# Designing a nanobody against a YbjN domain-containing protein

The target is a YbjN domain-containing protein from Pseudomonadota.

Target sequence: MTAIDMIHSITPDQLTERLQAAGYRVNRTEQGGVVQLLSASQGIGFAVRFGNPATDAGAYLDYCFSCALRIQGELPAGLAEVWNASRRFARLSRQGEFLVLEMDAIVAAGVSPQHLQGQMELWDRLLQEFIAYLRDYSQVMAREQAAATPAPAETADSEA

Starting nanobody, numbered sequentially along the chain: QVQLQESGGGLVQAGGSLRVSCAASGRISDILFMAWFRQAPGKEREFLAAMSSDGTTSYGDSVRGRFTISRDYAKNSVDLQLDGLRPEDTAVYYCAALTSTLDDEFPGLTLYWGQGTQVTVSS

Predicted structure:
Amino acid sequence: MTAIDMIHSITPDQLTERLQAAGYRVNRTEQGGVVQLLSASQGIGFAVRFGNPATDAGAYLDYCFSCALRIQGELPAGLAEVWNASRRFARLSRQGEFLVLEMDAIVAAGVSPQHLQGQMELWDRLLQEFIAYLRDYSQVMAREQAAATPAPAETADSEA
Amino acid sequence: QVQLQESGGGLVQAGGSLRVSCAASGRISDILFMAWFRQAPGKEREFLAAMSSDGTTSYGDSVRGRFTISRDYAKNSVDLQLDGLRPEDTAVYYCAALTSTLDDEFPGLTLYWGQGTQVTVSS
């Protein structure tokens, strides 16, 4: 009697309902017909964008969680490159004056509601990892430099 | 917006002490953490210490035991006490703050840097 409800496509309203059921506060915005969902996790704001359209009108096969970082001042070197080389599940990229953390979610071919819940939990963890990464980036950079290059006798070698 | 102003740098003899202070103003309730870094000429910025809004602290390995981060609630500042200073501690000391904006139009993060304060340790 147990049927597994598989989600093959998702509308913005359906994703809003699932996010709200998981405890997120959601604001929906539309500009020029483009929908975004705005939300926060533990005080950290993020957005959801929708991707490839499904055959059902208004539904999508995938969507993307994103958190944008503006840096007022000097941009630390190697921030995106080190994250992408050492972390899984989310990509960090430069988009204009922002660094943007993104995690894609795909529902094409079918996923369970538990899979969607797991993706939301993963996003929460990635946001916390990103905050810690930004706090400690010089130590992260030093560890990655040491792993890629033999330790030098002097400090001039550690500049990058 | 948040504004950061460092102060307390200067010239000090080896073995001496200094206290650098970072005053935050503006929308300070949005701050997730404040941190101290330093940068010597030709080197990358080095993490020294951080204090999260809940009071949790962390320290970089090179300064553990010599530097102490603290908060001054009366001044809304995060201070770094620099003890046992050595010539290799000579650098510009920078304050940073990470903020989160929950604005319905543009939720996200902003990293602010202060202008820096020079610390020079003579032998």

All structures and changes in binding described here come from computation, not experiment.

## The target's helix and neighbouring strands

What happens when the binder's phenylalanine 33 is changed to histidine in CDR1, together with alanine 50 to glycine in CDR2? Predicted binding falls sharply relative to the starting design, which remains the reference. Originally Phe33 rests against the target's helical Ile131 and Arg135, and Ala50 also touches Arg135. The variant cannot be placed with confidence, so its contacts are unknown. Losing nonpolar surface against the helix may matter, but neither replacement can be blamed alone.

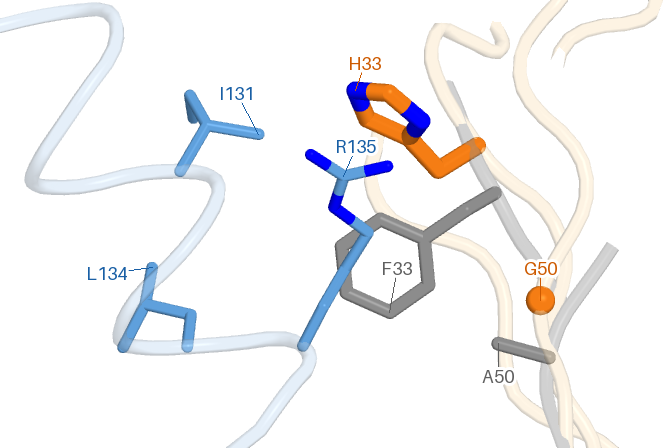
Phenylalanine 33 to histidine and alanine 50 to glycine near target Ile131, Leu134 and Arg135, with old side chains gray, new ones orange and target residues blue. Dashes in these pictures mark polar contacts in a single prediction; the text follows the consensus of the predictions, so the two can differ.

How does the binder respond to changing leucine 109 to alanine in CDR3? The replacement is predicted to impair binding and is set aside. Leu109 sits among the target's Ile44, Cys67, Leu69, Phe130 and Ile131, where strands meet helix. Alanine keeps the backbone hydrogen bonds to target Ala68 and Arg70 but loses that packing, suggesting that a methyl group leaves this hydrophobic pocket underfilled.

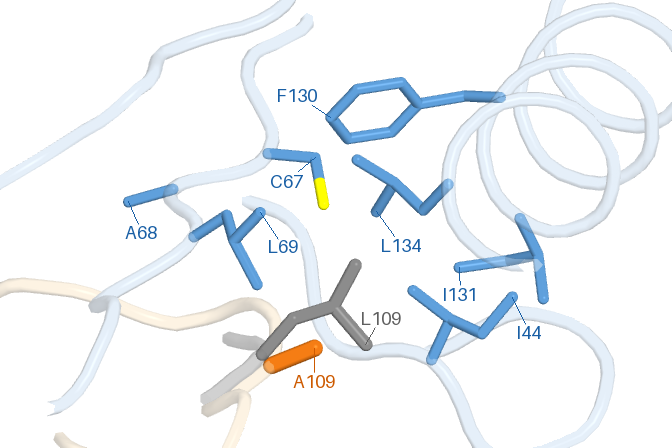
Leucine 109 to alanine among target Ile44, Cys67, Leu69, Phe130 and Ile131.

What about proline 107 to alanine, in the same binder loop? Predicted binding is improved, and this variant becomes the reference. Pro107 lies against target Leu38 and Gly45, while alanine touches these and Phe46 too. Elsewhere, binder Ser52 and Ser58 gain hydrogen bonds to target Arg135 and Asp136, respectively, although the salt bridge from binder Arg45 to target Glu74 disappears. Removing proline's ring may free the loop to settle more comfortably.

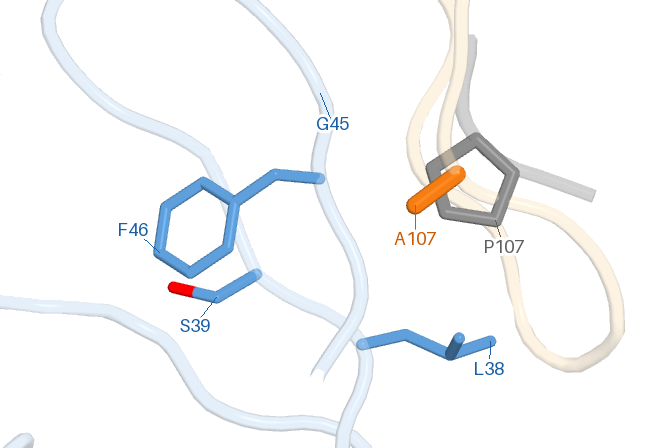
Proline 107 to alanine beside target Leu38, Gly45 and Phe46.

What follows from changing tyrosine 59 to leucine in CDR2 along with leucine 98 to glutamine in CDR3? Predicted binding is greatly reduced, and both are discarded. In the reference, binder Tyr59 makes a backbone hydrogen bond to target Gln139, and binder Leu98 only grazes target Leu69, Ile131 and Leu134. No reliable arrangement emerges for the variant. A polar amide may be unwelcome beside those hydrophobic residues, but its effect cannot be separated from the change at 59.

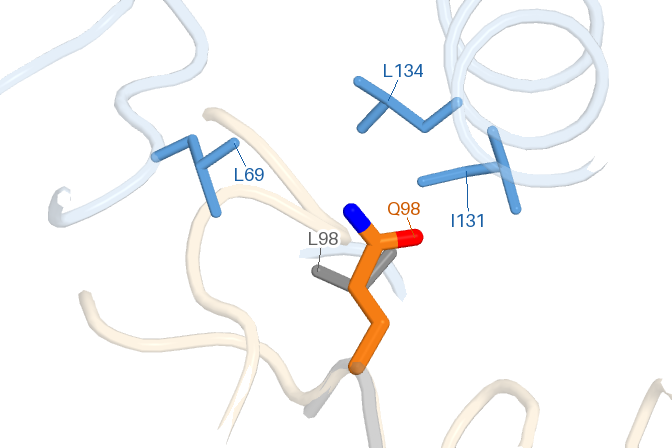
Leucine 98 to glutamine near target Leu69, Ile131 and Leu134, with the variant laid onto the earlier design's pose.

How does leucine 102 to phenylalanine fare when paired with leucine 109 to serine, both in CDR3? The pair is predicted to impair binding, so the reference stands. Binder Leu102 touches target Arg25, Leu38 and Ser39, and phenylalanine extends this to Asn27 and Ala40. Binder Ser109 retains the backbone bonds and the contact with target Leu69, but loses Cys67, Phe130 and Ile131. The earlier alanine variant makes the emptier pocket a likely cause, though this pair cannot establish it.

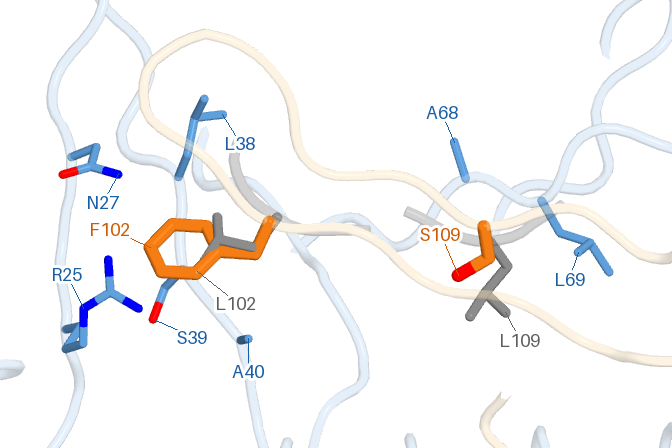
Leucine 109 to serine and leucine 102 to phenylalanine, with target Arg25, Asn27, Leu38, Ser39, Ala40, Ala68 and Leu69.

What does phenylalanine 33 to aspartate do in the binder's CDR1? It reduces predicted binding and is not kept. Aspartate forms a salt bridge with target Arg135, but gives up the ring's packing against Ile131, Leu134 and Arg135. The neighbouring binder Leu32 also loses touch with target Ile131. Apparently a charge pair, which must compete with water, does not repay the loss of broad nonpolar contact along this helix.

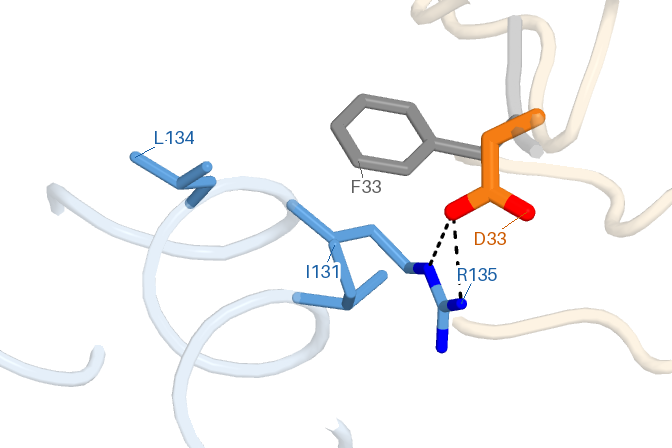
Phenylalanine 33 to aspartate beside target Ile131, Leu134 and Arg135.

## Around the rim of the interface

Does changing the binder's leucine 102 to asparagine make a difference? Predicted binding is essentially unchanged, and leucine stays. The smaller, polar side chain keeps contact with target Ser39 and trades Arg25 and Leu38 for Ala40, while binder Asp104 gains a hydrogen bond to target Asn27. This strand surface seems to accept polar and nonpolar partners alike.

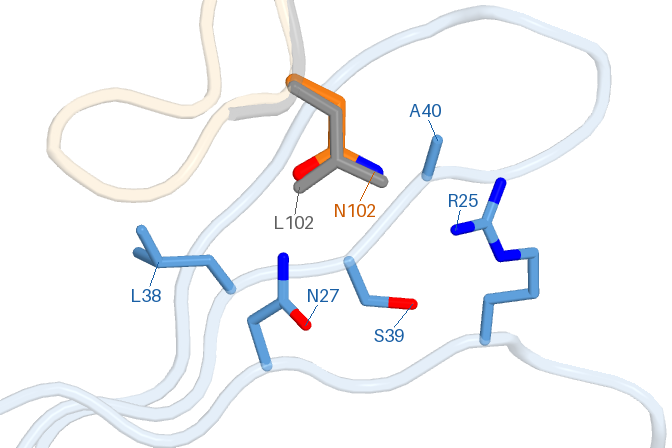
Leucine 102 to asparagine near target Arg25, Asn27, Leu38, Ser39 and Ala40.

What is the effect of tyrosine 59 to phenylalanine in CDR2? Binding is predicted to stay about the same, so the reference keeps tyrosine. Either binder residue bonds to target Gln139 through its backbone, which would explain why the side-chain hydroxyl is dispensable.

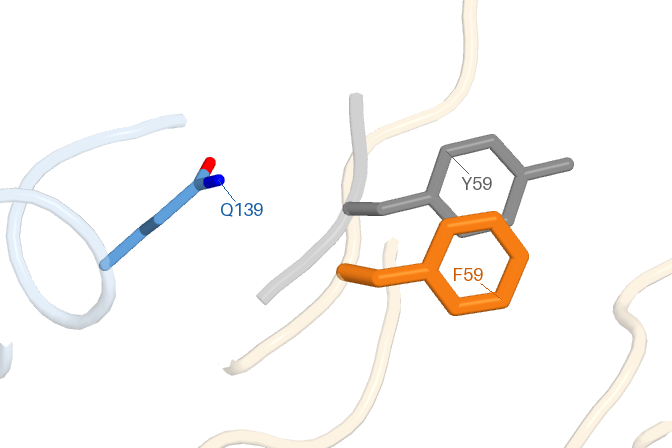
Tyrosine 59 to phenylalanine beside target Gln139.

And threonine 110 to glutamine, in the binder's CDR3? Predicted binding holds level, and the replacement is not adopted. Threonine leans on target Arg70; glutamine does so too and adds hydrogen bonds to Arg70 and Gln72. These may be worth little more than the bonds the same polar groups would otherwise make with water.

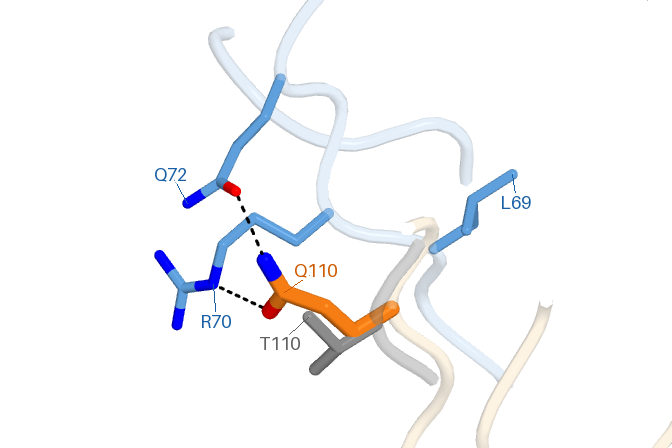
Threonine 110 to glutamine near target Leu69, Arg70 and Gln72.

What happens on changing the binder's alanine 107 to lysine? There is no appreciable shift in predicted binding, and alanine remains. Lysine still meets target Leu38 and Gly45 and exchanges Phe46 for Ser39, while binder Leu102 loses its hold on target Leu38 and Ser39. Since a long, charged residue does about as well as alanine, the earlier gain probably reflects the removal of proline more than a need for a small side chain.

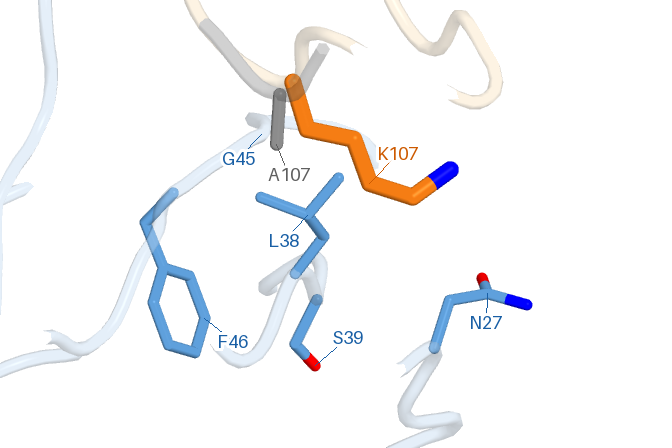
Alanine 107 to lysine beside target Leu38, Ser39, Gly45 and Phe46.

How does the binder fare with threonine 56 to valine in CDR2 and tyrosine 112 to glycine in CDR3? Together they leave predicted binding much as it was, and neither is carried forward. Before and after, position 56 only brushes target Arg135 and position 112 only brushes target Gln72. Such faint contacts suggest little is at stake, although opposing effects could cancel.

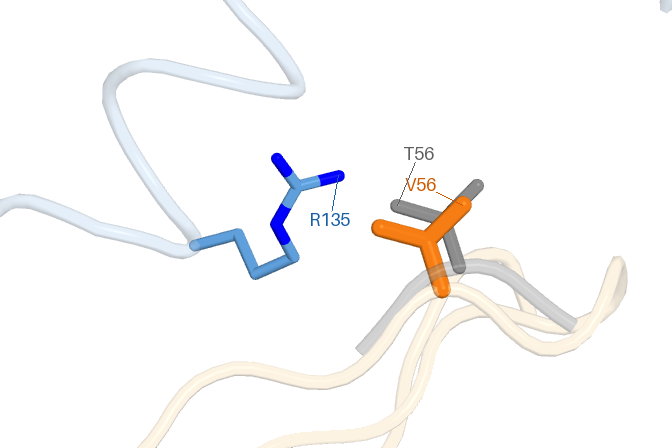
Threonine 56 to valine near target Arg135.

What does a negative charge bring when the binder's leucine 102 is changed to glutamate? Predicted binding is about equal to that of the reference, which is retained. Glutamate gives up leucine's packing on target Arg25, Leu38 and Ser39 for a salt bridge with Arg25. At this site the exchange appears roughly even.

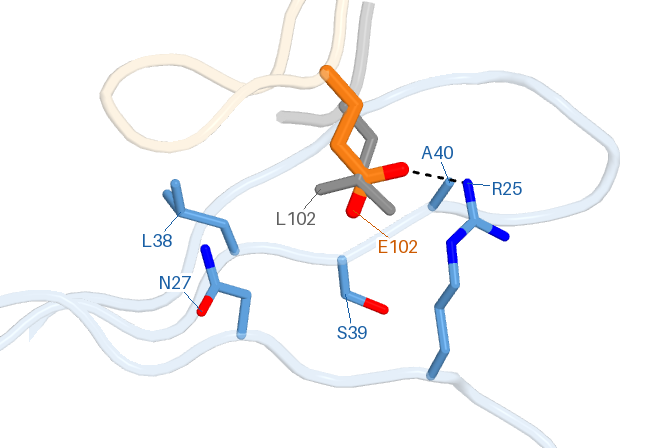
Leucine 102 to glutamate near target Arg25, Leu38 and Ser39.

What about the binder's tyrosine 112 to serine? This has no clear effect on predicted binding, so tyrosine stays. Both side chains make only glancing contact with target Gln72, and binder Thr110 loses its packing on target Arg70 at no evident cost. Like the glycine variant, this suggests the aromatic ring contributes little.

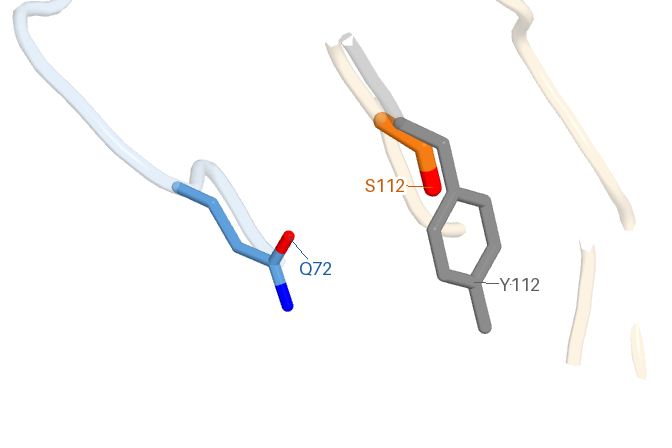
Tyrosine 112 to serine beside target Gln72.

## The hydrophobic pocket and its surroundings

How does leucine 109 to methionine suit the binder's CDR3? It is predicted to impair binding, and leucine is retained. Methionine touches the same target residues, Cys67, Leu69, Phe130 and Ile131, and keeps the backbone bonds to Ala68 and Arg70, so the contacts do not explain the loss. Perhaps branched leucine fits more snugly, or the more flexible methionine pays more to be held still.

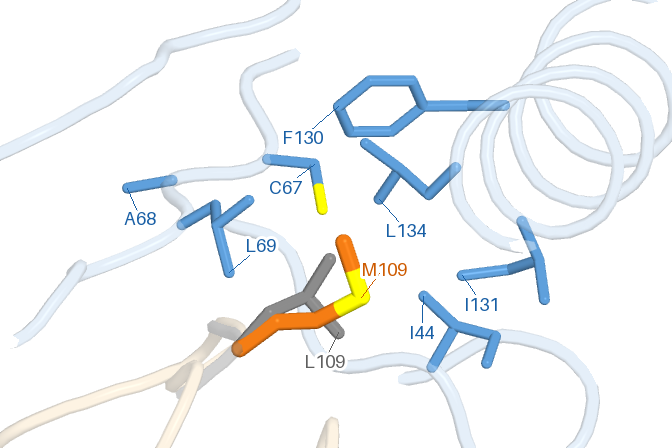
Leucine 109 to methionine among target Cys67, Ala68, Leu69, Phe130 and Ile131.

What comes of changing the binder's leucine 102 to glutamine? Predicted binding is effectively the same, and the reference stands. Leucine's contacts with target Arg25, Leu38 and Ser39 vanish, leaving only a light touch on Ala40. Alongside the asparagine and glutamate variants, this implies that leucine's packing here adds little.

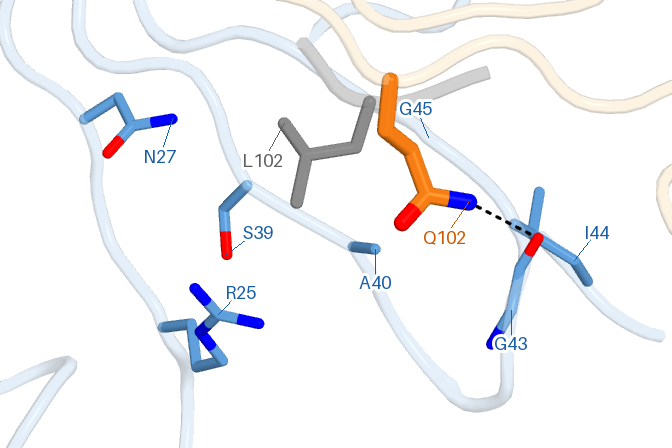
Leucine 102 to glutamine near target Arg25, Ser39 and Ala40.

What does leucine 98 to valine do at the base of CDR3? The replacement is predicted to improve binding, and the variant becomes the reference. Leucine skims target Leu69, Ile131 and Leu134, whereas valine skims only Leu69, so direct contact does not account for the gain. Nearby, binder Leu111 gains backbone hydrogen bonds with target Arg70 and Gln72, and binder Trp113 settles against target Gly73, while binder Phe106 leaves target Phe98. The shorter, still nonpolar side chain may help seat the loop, though the Arg70 bond also appears in variants that bring no gain.

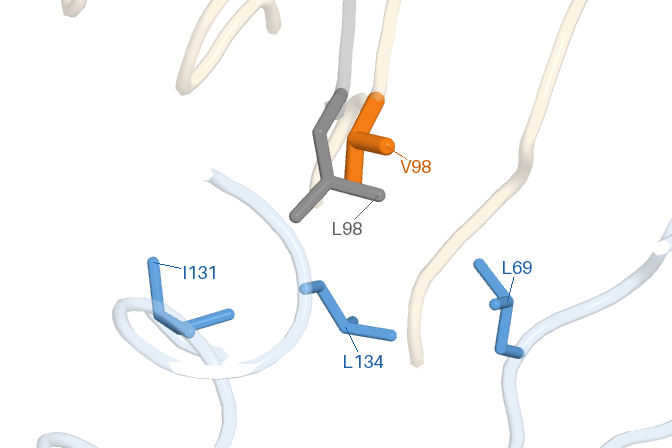
Leucine 98 to valine near target Leu69, Ile131 and Leu134.

What is the result of combining threonine 56 to isoleucine in CDR2 with leucine 102 to isoleucine in CDR3? Predicted binding is improved, and both enter the reference. Binder Thr56 has no stable target contact, but isoleucine lies against Arg135, plausibly reaching farther along its nonpolar stem than valine can. Binder position 102 shifts from target Leu38, Ser39 and Ala40 to Gly45. Binder Ser58 gains a hydrogen bond to the backbone of target Arg135 as binder Ser52 loses its bond to that residue. Neither isoleucine is tested alone, so the credit belongs to the pair.

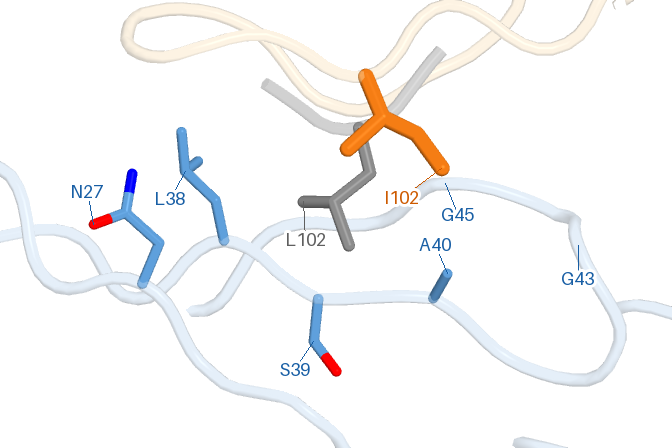
Leucine 102 to isoleucine near target Leu38, Ser39, Ala40 and Gly45.

## What the target asks of a binder

The best design carries proline 107 to alanine, leucine 98 to valine, threonine 56 to isoleucine and leucine 102 to isoleucine. Its interface is modelled with confidence, and its predicted binding is far better than that of the starting nanobody.

Its sequence is: QVQLQESGGGLVQAGGSLRVSCAASGRISDILFMAWFRQAPGKEREFLAAMSSDGITSYGDSVRGRFTISRDYAKNSVDLQLDGLRPEDTAVYYCAAVTSTIDDEFAGLTLYWGQGTQVTVSS

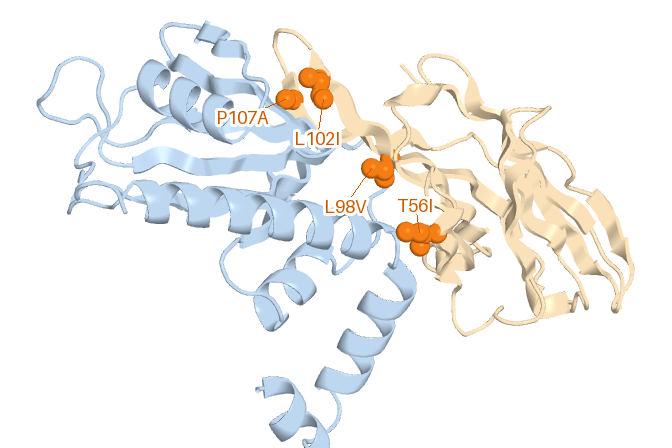
The whole final complex, with the target pale blue, the binder pale orange and side chains that differ from the start as orange spheres.

The predictions favor nonpolar contact at the centre of the interface. Binder position 109 does best as leucine, filling the pocket formed by target Cys67, Leu69, Phe130 and Ile131, while the backbone of binder residues 109 and 111 pairs with target Ala68, Arg70 and Gln72. Binder position 33 favors phenylalanine against target Ile131, Leu134 and Arg135, with binder Ala50 and Ile56 also covering that arginine.

Around these anchors, the predictions favor valine at binder position 98 and alanine or lysine over proline at 107. Isoleucines at 56 and 102 are supported as a pair, although 102 also tolerates polar and acidic residues. Binder positions 110 and 112 accept the replacements tried, and 59 does not need its hydroxyl.

The predictions argue against shrinking the binder's Leu109, exchanging it for methionine, or trading the Phe33 ring for a salt bridge. They argue most strongly against combining His33 with Gly50, or Leu59 with Gln98, in the binder. New side-chain hydrogen bonds or salt bridges at the rim are not in themselves enough to improve predicted binding.